# Nanobody substitutions at a dehydratase interface

The target is 3-hydroxymyristoyl/3-hydroxydecanoyl-(acyl carrier protein) dehydratase from Marinilabiliaceae.

Target sequence: MQWTIEELIPQRPPFVFVDKVMNFSEGSVTTSFEIKQDGTLVFDGFMQEAGLIENIAQSAAALEGCNAKSNNCKVKVGFIGSVKNLEISRSPKVGEILETQVNILTNAMGVNVAEGIVKSSDEIVAKCVLNIFLKED

Starting nanobody, numbered sequentially along the chain: QVQLAESGGGLVQPGGSLRLSCSASGGTFRLNNMGWYRQAPGKQRELVASIYIGAFEITNYADSVKGRFTISRDNVEKRVYLEMNNLKPEDTAVYYCNAVEFSSRYWGQGTQVTVSS

Predicted starting complex, target first:
């Protein structure tokens, strides 16, 4: 991928929950993230629920970043309006690499509805639907 | 432009408590990543605590202040607080409020905290 995560999303350490974009299209992105022992929201060797949701949210932000960079536009800032249909099958541990796919289900009136699915070793670890409000320039 | 102003510093005895406040003004954006840094004479500025508003509120603390300091945020008043308990002489420093977004970093002017008998 030709852009670093720092170029694609506004978040900065210690609150970065995506390492890189693996691939993207206009409505979909796949990201990777390694859980490290000293990582934010890592407790007793396990990543907490809030970290998984933030990983999905920042993956969605990275998609917006990729689209903006591809079109030579400024990266927009968004915020999470709601989290729906949250399912966590387990808390992944230090050393696992999360592969997260975000798909934009609908985009209307400045709101993106995004589905996020987090996998580790091809097993679904978490999924949810996010309502994301984008701030216009 | 974002403008940050700190208050609440002062002189306190070891074991005492202080509450620092940072008000943010200017601009229309949300200040999702804010924090407190400190700088003692002759030392580099160091992170004390930071708070991020993502899907949830997320906090981070320097090891030297964990369990003693608490960062919090009032979104209505656009203020960030640092509650400092069980203060030690080593906490003596100028404390700076900070906000971060992308490559932009905003600083307040600082407030002095002195912990001395």
């Amino acid at each position: 991928m030709q852009w670093t995560i720092e170029e694609l999303i506004p978040q900065r350490p210690p609150f970065v929950f995506v390492d890189k974009v693996m691939n993207f299209s206009e409505g979909s992105v796949t990201t990777s993230f390694e859980i490290k022992q000293d990582g934010t929201l890592v407790f007793d060797g396990f990543m907490q629920e809030a970290g998984l949701i933030e990983n999905i949210a920042q993956s969605a932000a990275a998609l917006e970043g990729c689209n903006a960079k591809s079109n030579n536009c400024k990266v927009k800032v968004g915020f999470i309006g709601s989290v729906k249909n949250l399912e966590i099958s387990r808390s992944p541990k230090v050393g696992e690499i999360l592969e997260t796919q975000v798909n934009i289900l609908t985009n209307a009136m400045g709101v993106n509805v995004a589905e996020g699915i987090v996998k580790s070793s091809d097993e679904i670890v978490a999924k949810c639907v996010l309502n994301i409000f984008l701030k216009e320039d | 432009q974002v403008q940050l102003a700190e208050s609440g510093g002062g002189l306190v005895q070891p074991g005492g408590s202080l509450r620092l406040s940072c008000s943010a003004s200017g601009g229309t954006f949300r200040l999702n990543n804010m924090g407190w840094y400190r700088q003692a004479p002759g030392k580099q500025r160091e992170l004390v605590a930071s708070i991020y508003i993502g899907a949830f509120e997320i906090t981070n603390y320097a090891d030297s202040v964990k369990g003693r300091f608490t960062i919090s945020r009032d979104n209505v008043e656009k203020r960030v607080y640092l509650e400092m308990n069980n203060l030690k002489p080593e906490d003596t420093a100028v404390y700076y409020c900070n906000a971060v977004e992308f490559s932009s970093r905003y600083w307040g002017q600082g407030t002095q905290v002195t912990v001395s008998s």

Every structure and binding effect described here is predicted by computation, not measured.

## The CDR1 and CDR3 contacts

Round 1 puts serine in place of the binder's Phe29, a CDR1 residue that only grazes target Lys135. The substitution is predicted to strengthen binding. Ser29 makes no lasting contact, but the interface shifts: binder Leu47, Ala55 and Ile58 gain packing against target Pro14, Ile80 and Glu54, respectively, while binder Phe102 leaves target Ile9 and Pro10. The benefit is probably indirect, through a different seating of the nanobody. This variant becomes the parent, the design on which further substitutions are made.

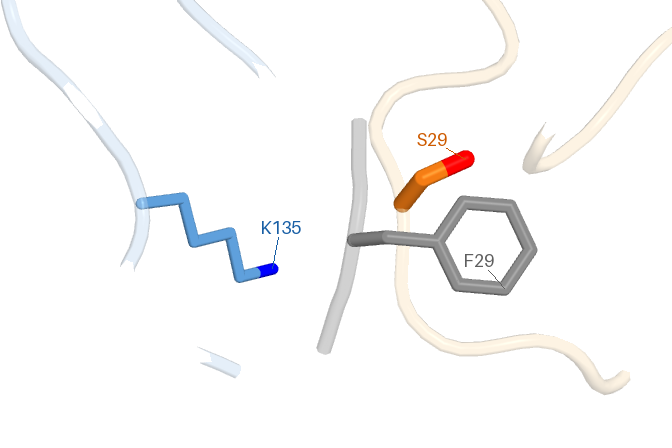
Serine (orange) in place of Phe29 (gray), with target Lys135 (blue). These views use one predicted model apiece and draw its polar contacts as dashes; the text counts only contacts that most of the models share.

Round 2 tests arginine in place of Phe102, which extends from the parent's CDR3 to pack against target Val77. Binding is predicted to weaken sharply, and the parent is kept. The variant has no reliable docked position, so its contacts cannot be read. A charged side chain is plausibly a poor substitute for an aromatic ring against valine.

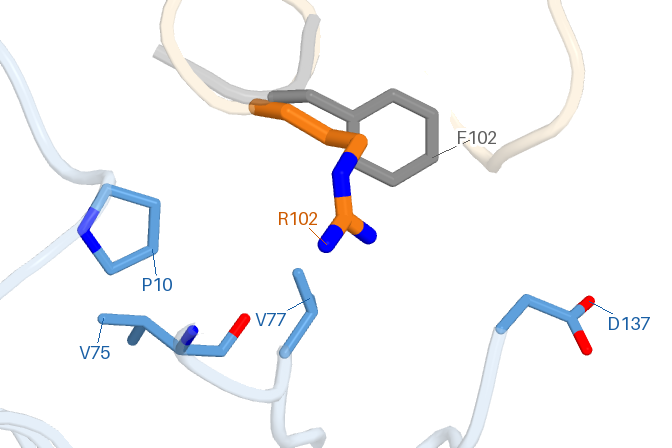
Arginine in place of Phe102, overlaid on the parent's pose, with target Pro10, Val75, Val77 and Asp137.

Round 3 combines arginine in place of Phe102 with alanine in place of Ile58, a CDR2 residue resting on target Phe15, Leu41 and Glu54. The pair is predicted to weaken binding greatly, again leaving the pose uncertain. Alanine would give up nonpolar packing, but Arg102 alone is already damaging, so the cost of Ala58 is unknown.

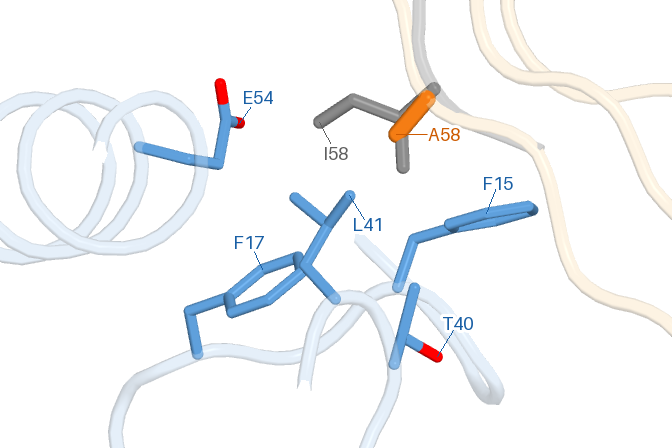
Alanine in place of Ile58, overlaid on the parent's pose, with target Phe15, Phe17, Leu41 and Glu54.

In round 4, the binder carries arginine in place of Val100, whose side chain lies against target Arg12. This CDR3 substitution is predicted to weaken binding severely and is dropped. No convincing complex emerges. The longer side chain may crowd the site and bring two positive charges together.

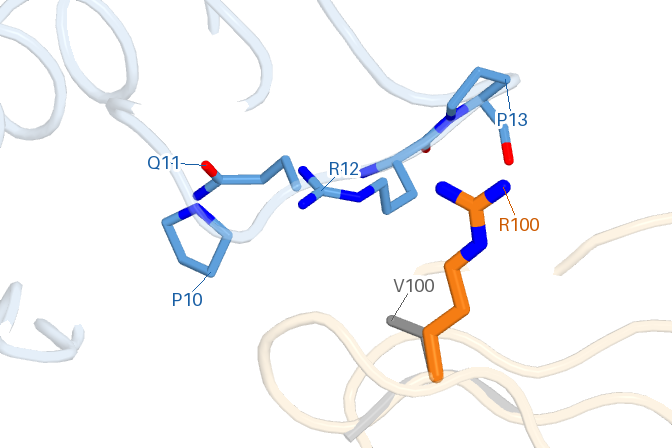
Arginine in place of Val100, overlaid on the parent's pose, with target Pro10, Gln11, Arg12 and Pro13.

## CDR2 and the surface around target Phe15

Round 5 introduces leucine in place of Ile51 and arginine in place of Tyr52, both in CDR2. Ile51 brushes target Phe15, whereas Tyr52 packs against target Gln11, Phe15 and Glu54 and hydrogen-bonds to both Gln11 and Glu54. Together they are predicted to weaken binding greatly, and no dependable pose remains. Losing the well-connected tyrosine is the likelier cause, although this round cannot separate the two.

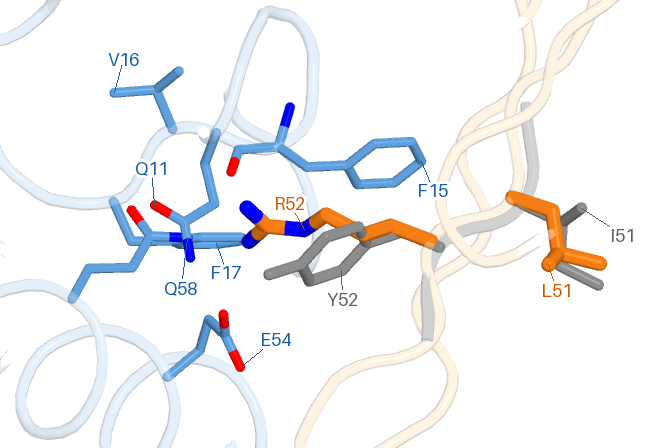
Leucine in place of Ile51 and arginine in place of Tyr52, overlaid on the parent's pose, with target Gln11, Phe15, Phe17 and Glu54.

Round 6 pairs glycine in place of Tyr52 with proline in place of Ser103, a CDR3 residue hydrogen-bonded to target Arg12. These substitutions are predicted to weaken binding by a wide margin, and the nanobody cannot be placed with confidence. Glycine removes the whole side chain at 52, while proline removes a hydroxyl and constrains the backbone. Either could be responsible.

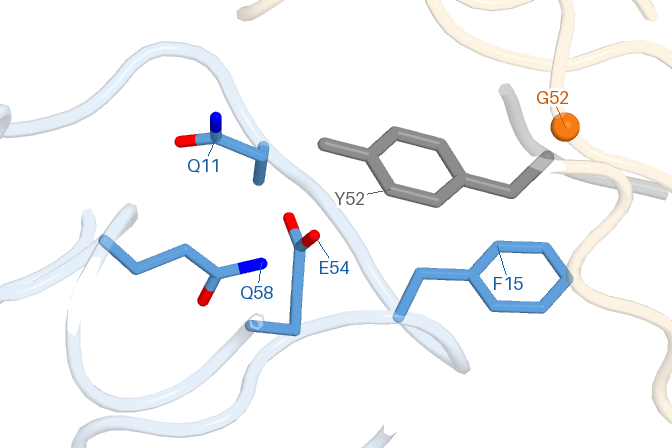
Glycine in place of Tyr52, overlaid on the parent's pose, with target Gln11, Phe15, Glu54 and Gln58.

Round 7 uses lysine in place of Tyr52 and serine in place of Thr59, a CDR2 residue in marginal contact with target Phe15 and Thr40. Predicted binding weakens steeply, with the docking unresolved. Lysine could in principle pair with target Glu54, but it probably cannot reproduce the ring's packing. The contribution of Ser59 is not isolated.

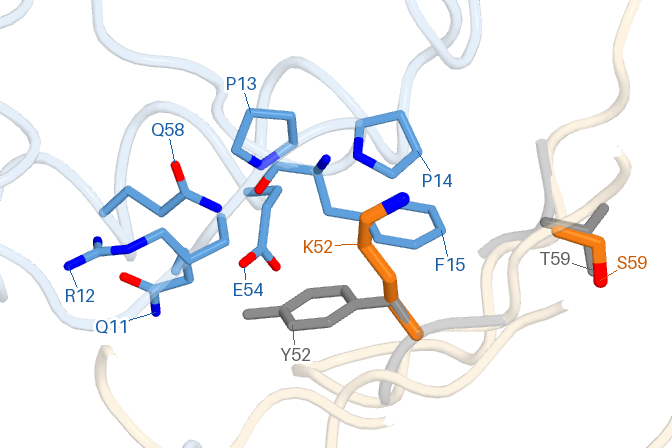
Lysine in place of Tyr52 and serine in place of Thr59, overlaid on the parent's pose, with target Gln11, Pro14, Phe15 and Glu54.

Round 8 places leucine in place of Ala55, a CDR2 residue that touches target Ile80 and hydrogen-bonds through its backbone to target Glu54. The substitution is predicted to weaken binding, though less drastically, and is not retained. Leu55 reaches target Val83 as well as Ile80, and binder Asn33 gains a hydrogen bond to the backbone of target Arg12. However, target Glu54 loses both the backbone bond and its packing with binder Ile58. In this parent, the added nonpolar contact may not repay those losses.

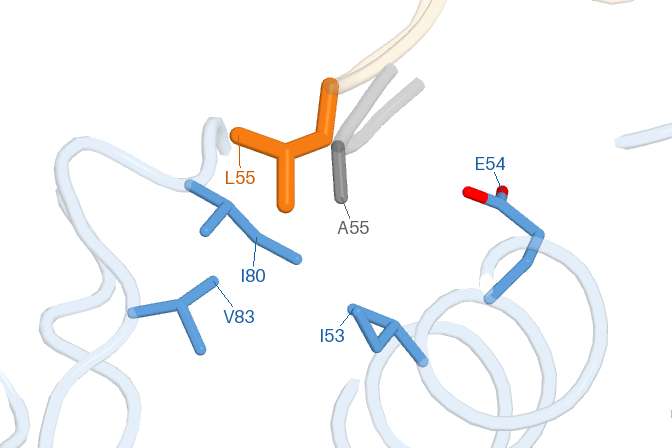
Leucine in place of Ala55, with target Ile53, Glu54, Ile80 and Val83.

Round 9 brings tyrosine in place of Ser50 and lysine in place of Arg105. Ser50, in CDR2, sits against target Pro14 and Phe15, and Arg105, in CDR3, hydrogen-bonds to the backbone of target Pro13. The combination is predicted to weaken binding greatly and yields no trustworthy pose. Tyrosine may be too large for the space, or lysine may miss the backbone bond.

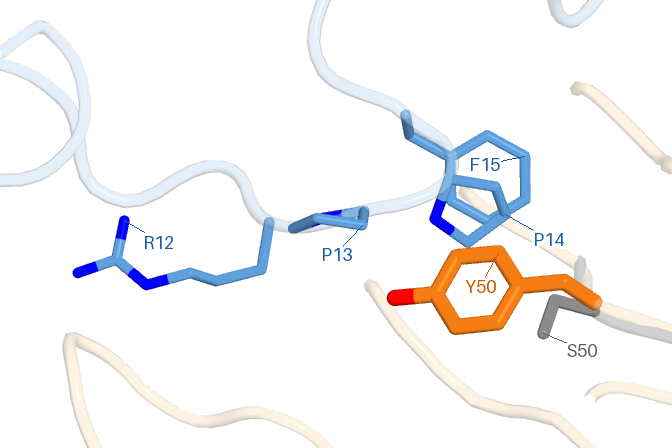
Tyrosine in place of Ser50, overlaid on the parent's pose, with target Arg12, Pro13, Pro14 and Phe15.

Round 10 tests phenylalanine in place of Tyr52, removing only the hydroxyl from the side chain that meets target Gln11, Phe15 and Glu54. This is predicted to weaken binding sharply, and the pose becomes unreliable. Since the ring is preserved, the result suggests that the hydroxyl's hydrogen bonding helps position the nanobody.

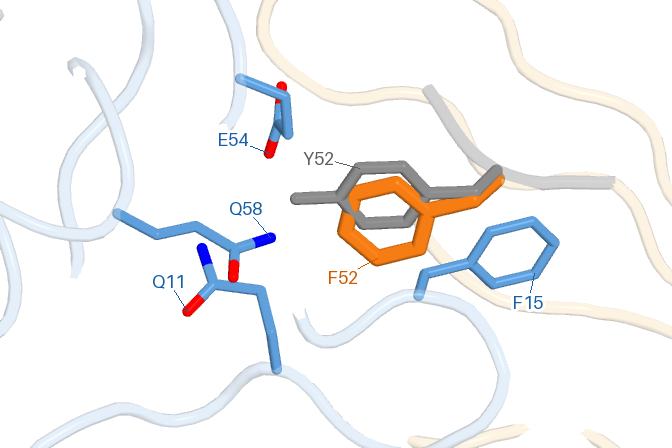
Phenylalanine in place of Tyr52, overlaid on the parent's pose, with target Gln11, Phe15, Glu54 and Gln58.

In round 11, arginine in place of Tyr52 faces the same three target residues, this time with no accompanying substitution. It is predicted to weaken binding greatly, without a settled pose, and so is enough to account for round 5. Hydrogen-bond donors alone appear insufficient: the site seems to need a hydroxyl held at the end of a rigid ring.

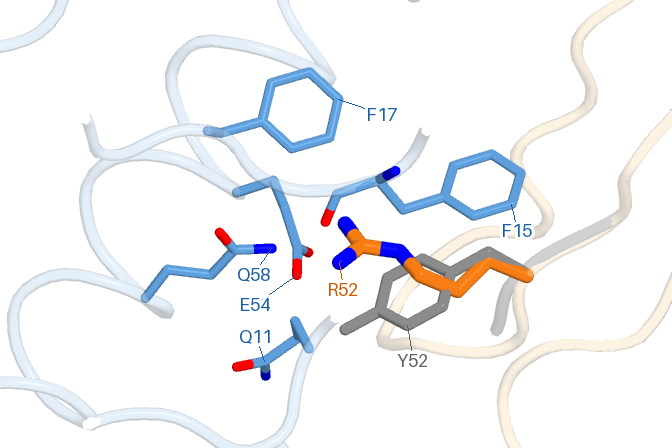
Arginine in place of Tyr52, overlaid on the parent's pose, with target Gln11, Phe15, Phe17 and Glu54.

Round 12 combines leucine in place of Ala55 with tyrosine in place of Thr59. In the parent, still the round 1 design, Ala55 contacts target Glu54 and Ile80, and Thr59 skims target Phe15 and Thr40. The pair is predicted to strengthen binding, and both substitutions enter the new parent.

Leu55 again packs against target Ile80 and Val83 without the backbone bond, and Tyr59 remains at the margin. Binder Tyr52 and Ile58 lose packing with target Glu54, as does binder Asn60 with target Thr40. Comparison with round 8 shows that Tyr59 makes the difference when Leu55 is present, but the contacts do not explain why.

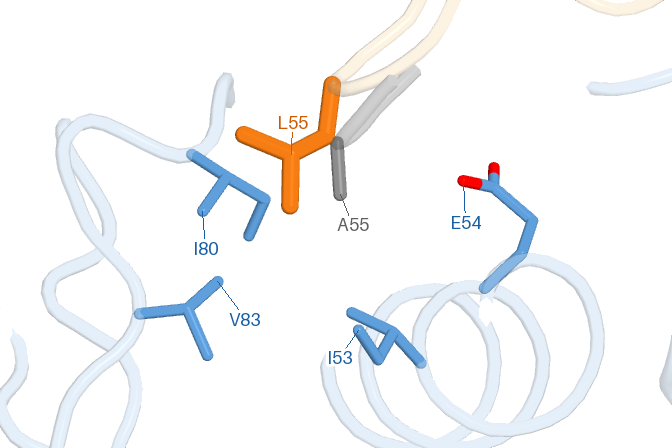
Leucine in place of Ala55, with target Ile53, Glu54, Ile80 and Val83.

## Target Val77, the helical patch and the Arg12 loop

Round 13 tests arginine in place of Phe102 on the new parent, where the ring still lies against target Val77. Once more the substitution is predicted to weaken binding severely, with no credible pose. The same result on two parents supports the inference that this nonpolar spot accommodates arginine poorly.

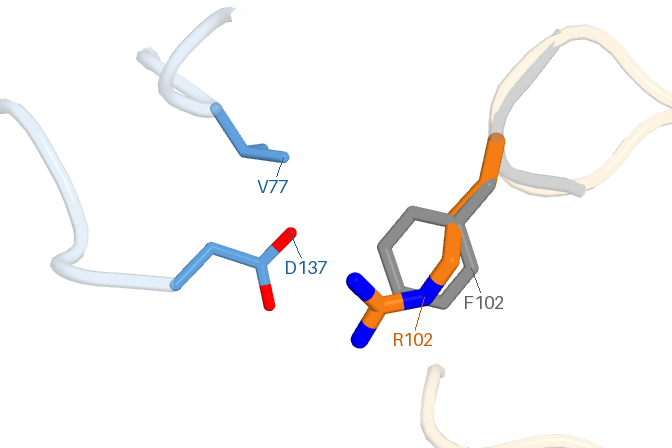
Arginine in place of Phe102, overlaid on the parent's pose, with target Val77 and Asp137.

Round 14 introduces alanine in place of Phe56 and threonine in place of Glu101. Phe56, in CDR2, covers the target's helical residues Ala50 and Ile53, while Glu101, in CDR3, has no persistent target contact. Binding is predicted to weaken greatly, and the parent stands. The variant's placement is uncertain. Lost hydrophobic packing at 56 is the more obvious explanation, but an effect of Thr101 on its loop cannot be excluded.

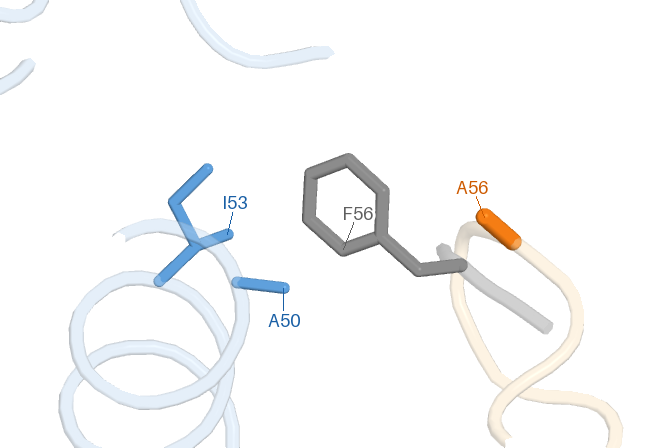
Alanine in place of Phe56, with target Ala50 and Ile53.

Round 15 puts aspartate in place of Asn33, a CDR1 residue that packs against target Phe15 and hydrogen-bonds to the backbone of target Arg12. The substitution is predicted to strengthen binding and is kept. Asp33 retains the Phe15 contact but not the hydrogen bond, and binder Ser50 loses its packing with target Pro14. These losses do not explain the gain. A negative charge near target Arg12 may help, although no salt bridge is seen.

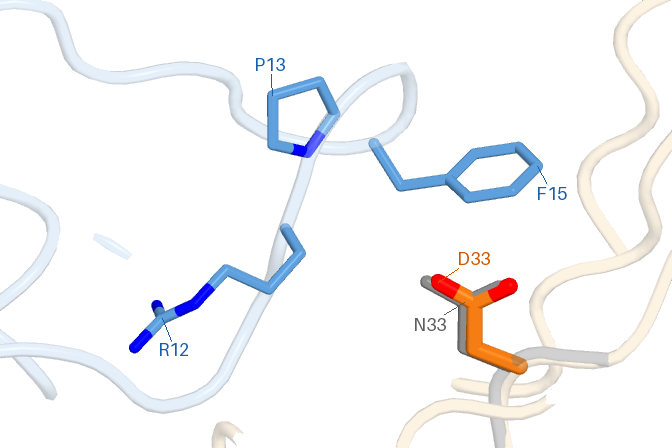
Aspartate in place of Asn33, with target Arg12, Pro13 and Phe15.

## The interface as a whole

The round 15 design is the best overall, carrying Ser29, Asp33, Leu55 and Tyr59. It is predicted to bind much more strongly than the starting nanobody, with moderate confidence in the modelled interface.

Final sequence: QVQLAESGGGLVQPGGSLRLSCSASGGTSRLNDMGWYRQAPGKQRELVASIYIGLFEIYNYADSVKGRFTISRDNVEKRVYLEMNNLKPEDTAVYYCNAVEFSSRYWGQGTQVTVSS

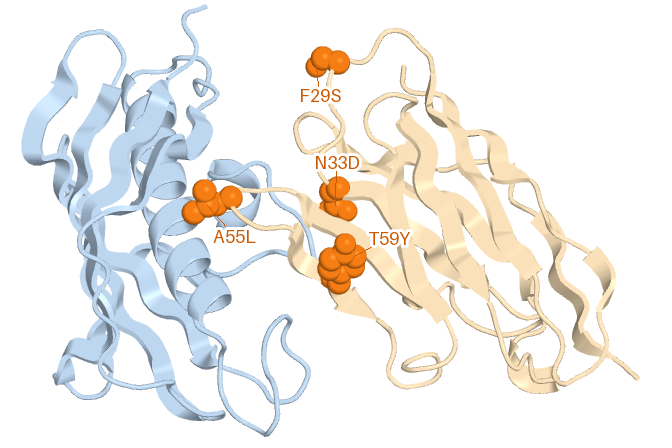
The final complex, with the target in pale blue, the binder in pale orange and the side chains that differ from the start as orange spheres.

The predictions favor a binder built around the target's loop from Gln11 to Phe15. Binder Asp33, Ser50, Tyr52, Ile58 and Asn60 surround target Phe15. Position 52 has the clearest requirement, a tyrosine that both packs and hydrogen-bonds to target Gln11. Binder Val100 and the backbone of Ser103 hold target Arg12, and binder Arg105 bonds to the backbone of target Pro13. From the framework, Leu47 covers target Pro14 and Asn60 hydrogen-bonds to target Thr40.

Nonpolar side chains appear to suit the neighboring patches: binder Phe56 on target Ala50 and Ile53, Ile58 on target Phe17 and Leu41, and Leu55 on target Ile80. That leucine is favored only together with Tyr59. Serine is preferred to phenylalanine at binder position 29, and aspartate to asparagine at 33.

The predictions argue against replacing Tyr52 and against arginine at 100 or 102, even though Phe102 is not among the final design's steady contacts. Enlarging Ser50 or trimming Phe56 or Ile58 also looks risky, but those substitutions are tested only in pairs.